Redesigning a nanobody against a Streptomyces DUF5133 protein

The target is a DUF5133 domain-containing protein from Streptomyces, possibly just one domain of it: MPSLLRELVERCERLRRRSAADSDPQTARELEEATYTLCVLTGTRQLDTALYVARRQLADSLVRHQPLRH

The starting binder is a 123-residue nanobody: AVQLQASGGGFVQPGGSLRLSCAASGFTSSIIITGWFRQAPGKEREFVSAIGGRTGYTYYADSVKGRFTISRDNSKNTVYLQMNSLRAEDTATYYCAALARRAGVRFEGYYYWGQGTQVTVSS

The site is mostly helical. On one side, the binder's CDR2 loop and framework meet target L4, E7, L8, R11 and R14. On the other, CDR2 reaches target E33, while CDR1 and CDR3 cover the largely nonpolar stretch from target Y36 to L41.

Residues are numbered sequentially along each chain, not by an antibody scheme. All structures and outcomes here are computed, with no affinity measurements behind them. Each step changes the binder and is compared with the reference, the best design so far.

1. What comes of I to Y at position 32 and Y to D at position 57? Prediction: The pair is expected to reduce affinity. In the reference, binder I32 rests against target Y36, while binder Y57 lies along target R11 and hydrogen-bonds to R14. Aspartate might seem to suit those arginines, but probably lacks the ring's reach and surface. The variant has no reliable pose to check this against.

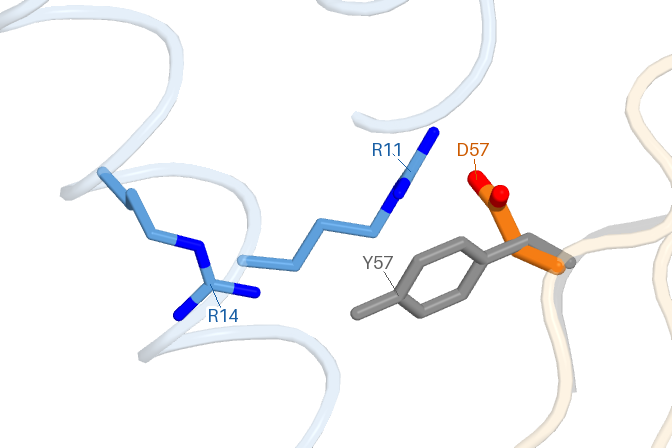
Y to D at position 57, overlaid on the reference pose, with the old side chain gray, the new one orange and target R11 and R14 blue. Only one of the repeated predictions is pictured each time, with dashes for its possible hydrogen bonds; only those that persist from model to model count as bonds in the text.

2. How about A to K at position 50 and Y to V at position 57? Prediction: Lower affinity is expected. Binder A50 only grazes target L4, so lysine may put bulk and charge beside a nonpolar residue. Valine's side chain cannot hydrogen-bond to target R14. The new contacts themselves are uncertain.

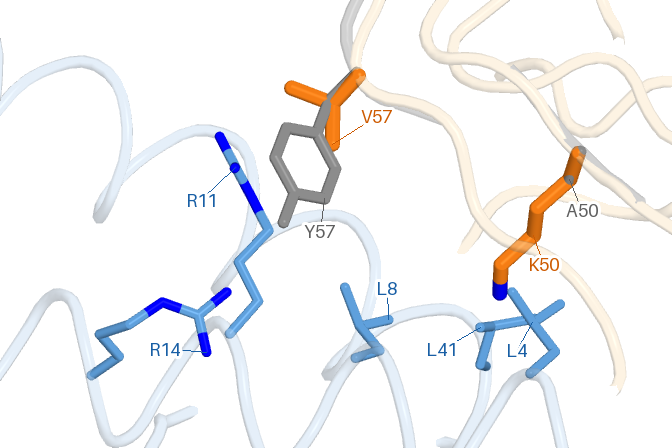
A to K at position 50 and Y to V at position 57, overlaid on the reference pose near target L4, R11 and R14.

3. What follows from Y to K at position 59 and G to R at position 109? Prediction: These changes are expected to weaken binding. Binder Y59 spans target L4, E7, L8 and R11, whereas binder G109 just brushes target V40. The variant cannot be placed with confidence, but a slender lysine plausibly covers less than a ring.

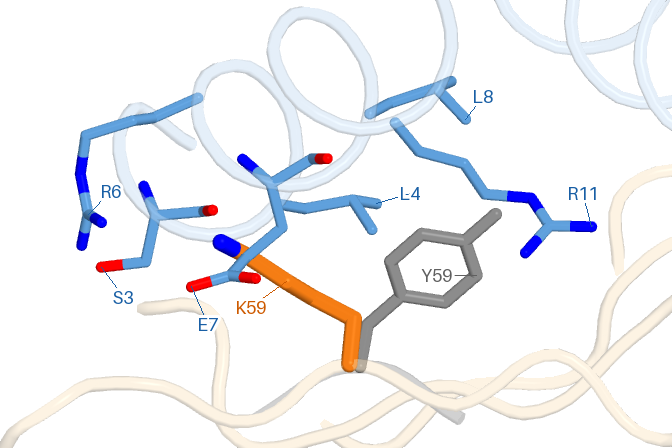
Y to K at position 59, overlaid on the reference pose near target L4, E7, L8 and R11.

4. What about Y to K at position 57 and Y to R at position 59? Prediction: Affinity is expected to fall. Both binder tyrosines contact target R11, so their positively charged replacements could repel it while also giving up aromatic packing. No dependable pose emerges.

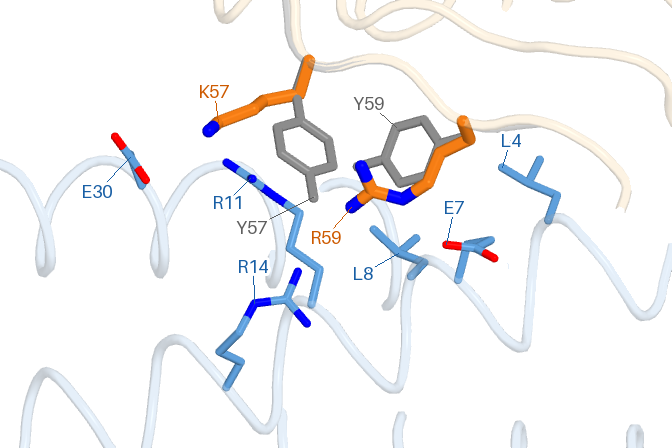
Y to K at position 57 and Y to R at position 59, overlaid on the reference pose near target E7, R11 and R14.

5. How do I to Q at position 32 and R to K at position 54 fare? Prediction: Together they are expected to enhance affinity. Binder Q32 keeps the contact with target Y36 and adds hydrogen bonds to target T37 and the backbone of E33. Binder K54 retains a backbone hydrogen bond with target E33 but no longer sits against target R29, which may ease repulsion. Binder T55 also gains contact with target E30 and hydrogen bonds to E33. Both changes enter the reference.

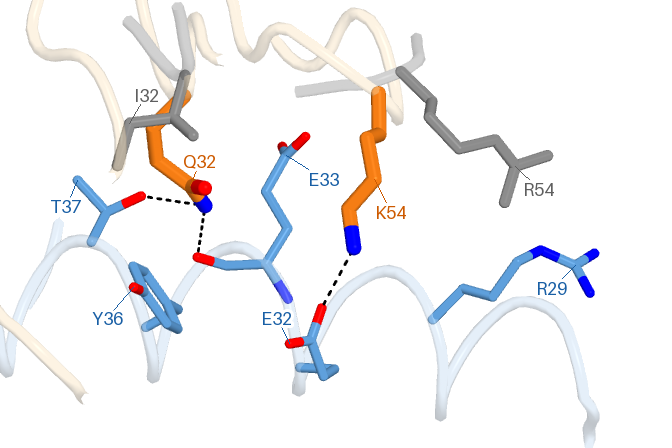
I to Q at position 32 and R to K at position 54, with target R29, E33, Y36 and T37.

6. What happens with G to L at position 52 and R to E at position 106? Prediction: This combination is expected to reduce affinity. Binder G52 only skims target E33, as binder R106 does target R45. Those faint contacts do not explain the result, and the variant's placement is uncertain.

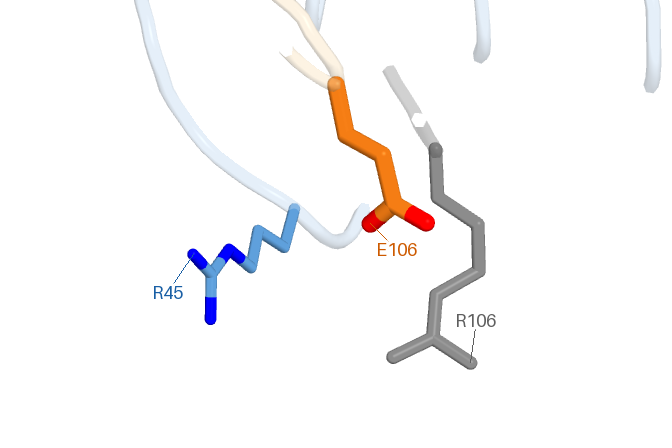
R to E at position 106, with target R45.

7. What if Q to I at position 32 joins G to L at position 52 and R to E at position 106? Prediction: Higher affinity is expected. Binder I32 trades glutamine's hydrogen bonds for nonpolar contact across target Y36, T37 and V40. Binder L52 settles against target E33 and T37, while binder E106 brushes target Y36. Only position 32 differs from step 6, so isoleucine is favored in this setting, perhaps because it shares the surface around target T37 more comfortably with the new leucine. All three changes are kept, alongside binder K54.

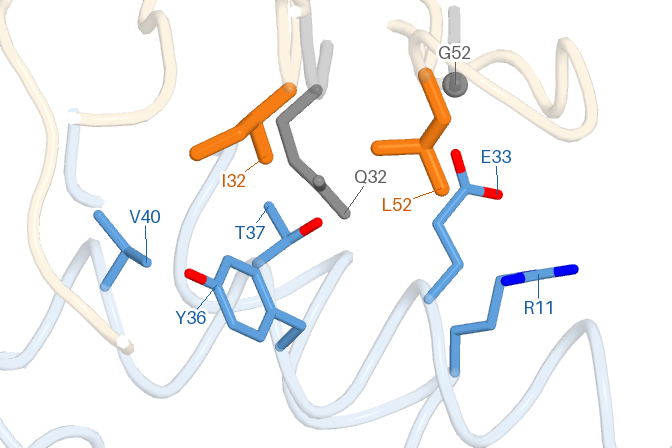
Q to I at position 32 and G to L at position 52, with target E33, Y36, T37 and V40.

8. What is the effect of K to S at position 54, Y to L at position 57 and F to M at position 107? Prediction: A large drop in affinity is expected. In the reference, binder K54 meets target E33, binder Y57 meets target R11 and R14, and binder F107 nestles among target Y36, C39 and R45. Losing both rings may be costly, though there is no trustworthy pose to show it.

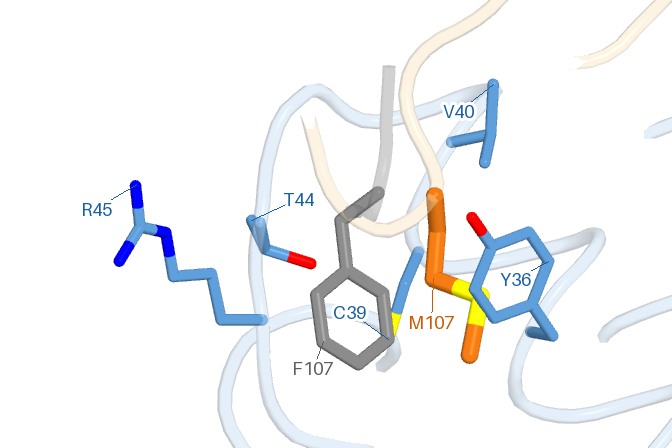
F to M at position 107, overlaid on the reference pose near target Y36, C39 and R45.

9. How about I to L at position 32 and F to R at position 107? Prediction: The pair is expected to reduce affinity sharply. Binder L32 keeps target Y36 and V40 but loses T37. Binder R107 keeps target Y36 but loses C39 and R45, possibly because the arginines repel each other.

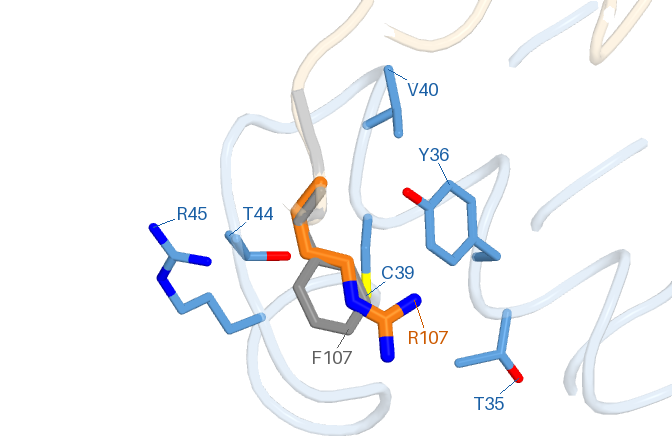
F to R at position 107, with target Y36, C39 and R45.

10. What comes of Y to W at position 59 and Y to F at position 111? Prediction: Much weaker binding is expected. Binder W59 touches the same target residues as the tyrosine, and binder F111 adds target M1 and L4 to L41. Elsewhere, binder R101 loses target Y36, and binder E44 loses its hydrogen bond to target H65. The bulkier tryptophan may shift the fit, but the contacts do not clearly explain so large a loss.

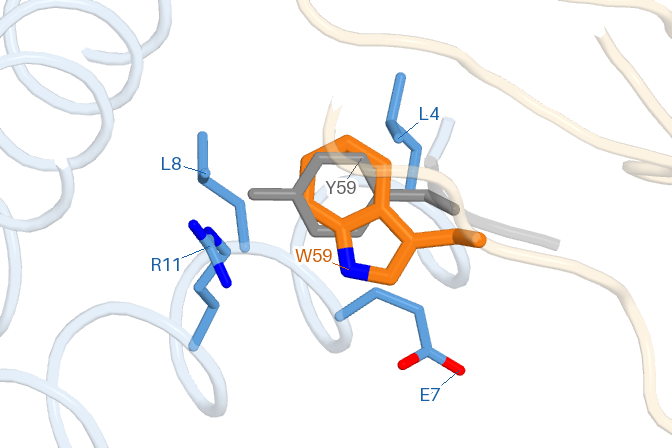
Y to W at position 59, with target L4, E7, L8 and R11.

11. What about G to P at position 53 and V to L at position 105? Prediction: Affinity is expected to fall steeply. Binder G53 makes a backbone hydrogen bond to target E33, while binder V105 hardly reaches target Y36. Proline lacks a backbone NH and restricts loop shape, making it a plausible cause, although the variant's pose is unresolved.

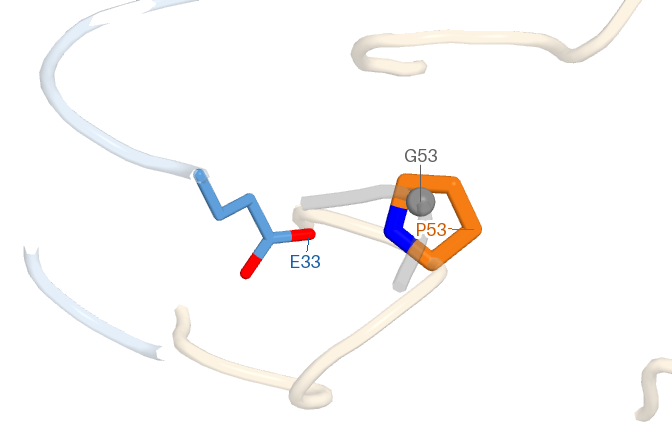
G to P at position 53, with target E33.

12. How do R to I at position 101 and F to W at position 107 fare? Prediction: They are expected to reduce affinity. Binder I101 contacts target V40, giving up arginine's packing and hydrogen bond with target Y36. Binder W107 keeps phenylalanine's neighbors but loses the backbone hydrogen bond to that same tyrosine. A looser hold on target Y36 may be the reason.

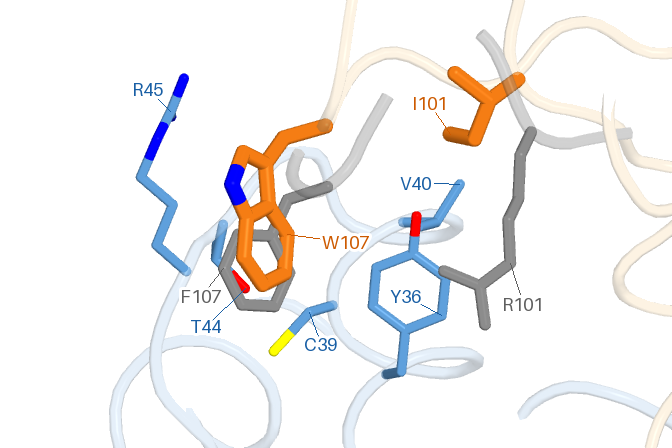
R to I at position 101 and F to W at position 107, with target Y36, C39, V40 and R45.

13. What follows from I to H at position 33 and R to I at position 101? Prediction: Weaker binding is expected. Binder I33 sits against target L4 and T37, which the more polar histidine only grazes. Binder I101 touches target Y36 and V40 but again lacks the hydrogen bond. Binder E44 swaps its bond to target H65 for a salt bridge to R64, apparently too little to compensate.

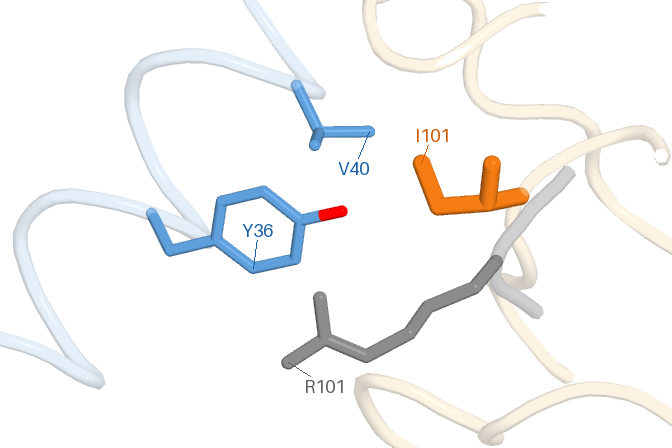
R to I at position 101, with target Y36 and V40.

14. What happens with L to K at position 52 and Y to W at position 57? Prediction: These changes are expected to reduce affinity greatly. Binder L52 lies against target E33 and T37, where lysine's charge might be awkwardly buried despite the nearby glutamate. Tryptophan lacks the hydroxyl that probably links binder Y57 to target R14. Without a credible pose, both explanations are tentative.

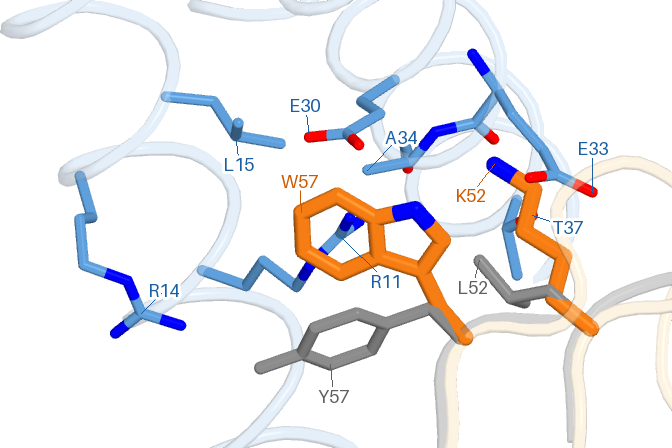
L to K at position 52 and Y to W at position 57, overlaid on the reference pose near target R11, R14, E33 and T37.

15. How about G to V at position 53 and Y to H at position 57? Prediction: A large loss of affinity is expected. Binder V53 loses glycine's backbone bond to target E33 and makes no lasting target contact. Binder H57 touches and hydrogen-bonds to target R11, but the link to R14 disappears. Binder R101 also leaves target Y36, suggesting a disturbance beyond CDR2.

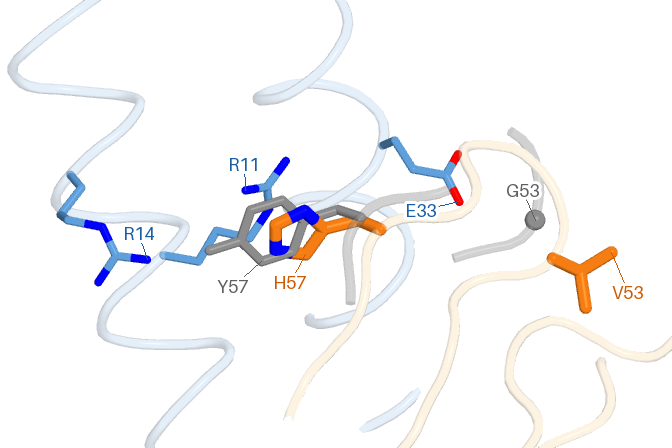
G to V at position 53 and Y to H at position 57, with target R11, R14 and E33.

16. What is the effect of G to E at position 53 and Y to V at position 57? Prediction: Far lower affinity is expected. Glutamate brings negative charge to where binder G53 bonds with target E33, and valine removes the ring beside target R11 and R14. Both could hurt, though the new arrangement cannot be modelled reliably.

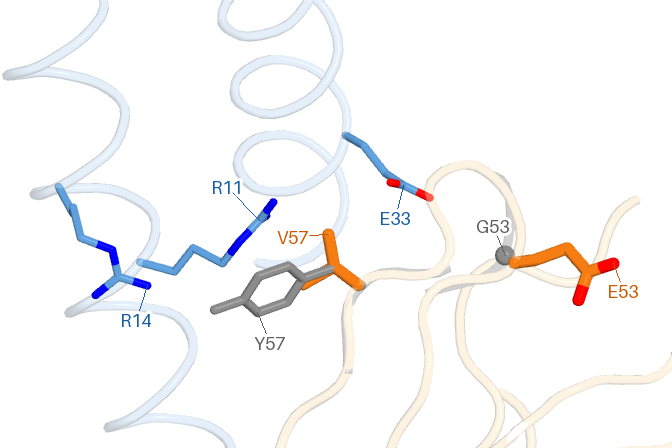
G to E at position 53 and Y to V at position 57, overlaid on the reference pose near target R11, R14 and E33.

17. What comes of I to L at position 33 and Y to T at position 110? Prediction: The pair is expected to enhance affinity. Binder L33 only brushes target T37, where isoleucine met both L4 and T37, and neither residue at binder position 110 contacts the target steadily. Binder T55 regains target E30, lost in step 7, but binder E44 and R101 lose their hydrogen bonds to the target. The contacts leave the gain unexplained. Both changes are carried forward.

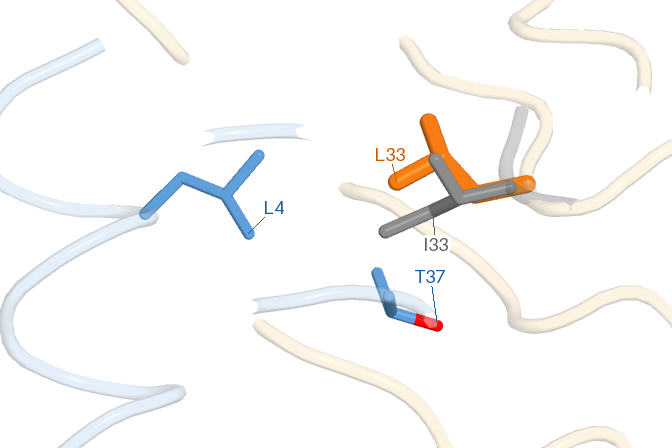
I to L at position 33, with target L4 and T37.

18. What about Y to F at position 59 and Y to F at position 111? Prediction: Affinity is expected to rise. Binder F59 gives up a hydrogen bond to target R11 but still covers L4, E7, L8 and R11. Binder F111 rests against target M1 and L41, where tyrosine only grazed L41. Shedding hydroxyls may suit these largely nonpolar surroundings. Step 10 also includes F111, which points toward tryptophan as the problem there, though the references differ. Both changes are kept.

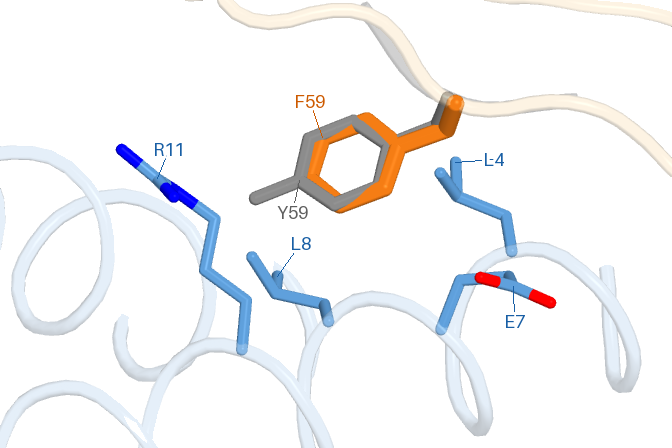
Y to F at position 59, with target L4, E7, L8 and R11.

The best design overall comes from step 18: AVQLQASGGGFVQPGGSLRLSCAASGFTSSIILTGWFRQAPGKEREFVSAILGKTGYTFYADSVKGRFTISRDNSKNTVYLQMNSLRAEDTATYYCAALARRAGVEFEGTFYWGQGTQVTVSS

It differs from the start at binder L33, L52, K54, F59, E106, T110 and F111. Its interface is modelled with confidence, and it is expected to bind far more strongly than the starting nanobody.

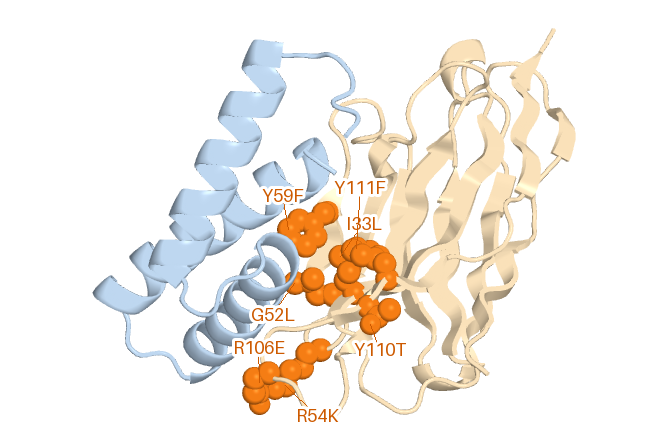
The final complex, with the target pale blue, the binder pale orange and side chains that differ from the start as orange spheres.

So what does this target want? The changes come in groups, so most single-position preferences are inferences. Along the target helix from L4 to R14, the predictions favor aromatic binder residues: Y57 to lie along target R11 and bond to R14, and F59 to cover target L4 and L8. Binder F47 adds contact with target L4, binder K65 forms a salt bridge with target E7, and binder F111 covers target M1 and L41.

Around target Y36 and V40, they favor nonpolar packing from binder I32, L99 and F107, with binder R101 alongside and binder E106 hydrogen-bonding to target Y36 in the final model. At target E33, they favor a binder loop of L52, G53, K54 and T55 that offers backbone hydrogen bonds, with L52 and E106 favored together with I32 rather than Q32.

The predictions argue against replacing binder Y57 or G53, against positive charge or tryptophan at binder positions 59 and 107, and against isoleucine at 101. More hydrogen bonds are not always favored either: several predicted gains give some up.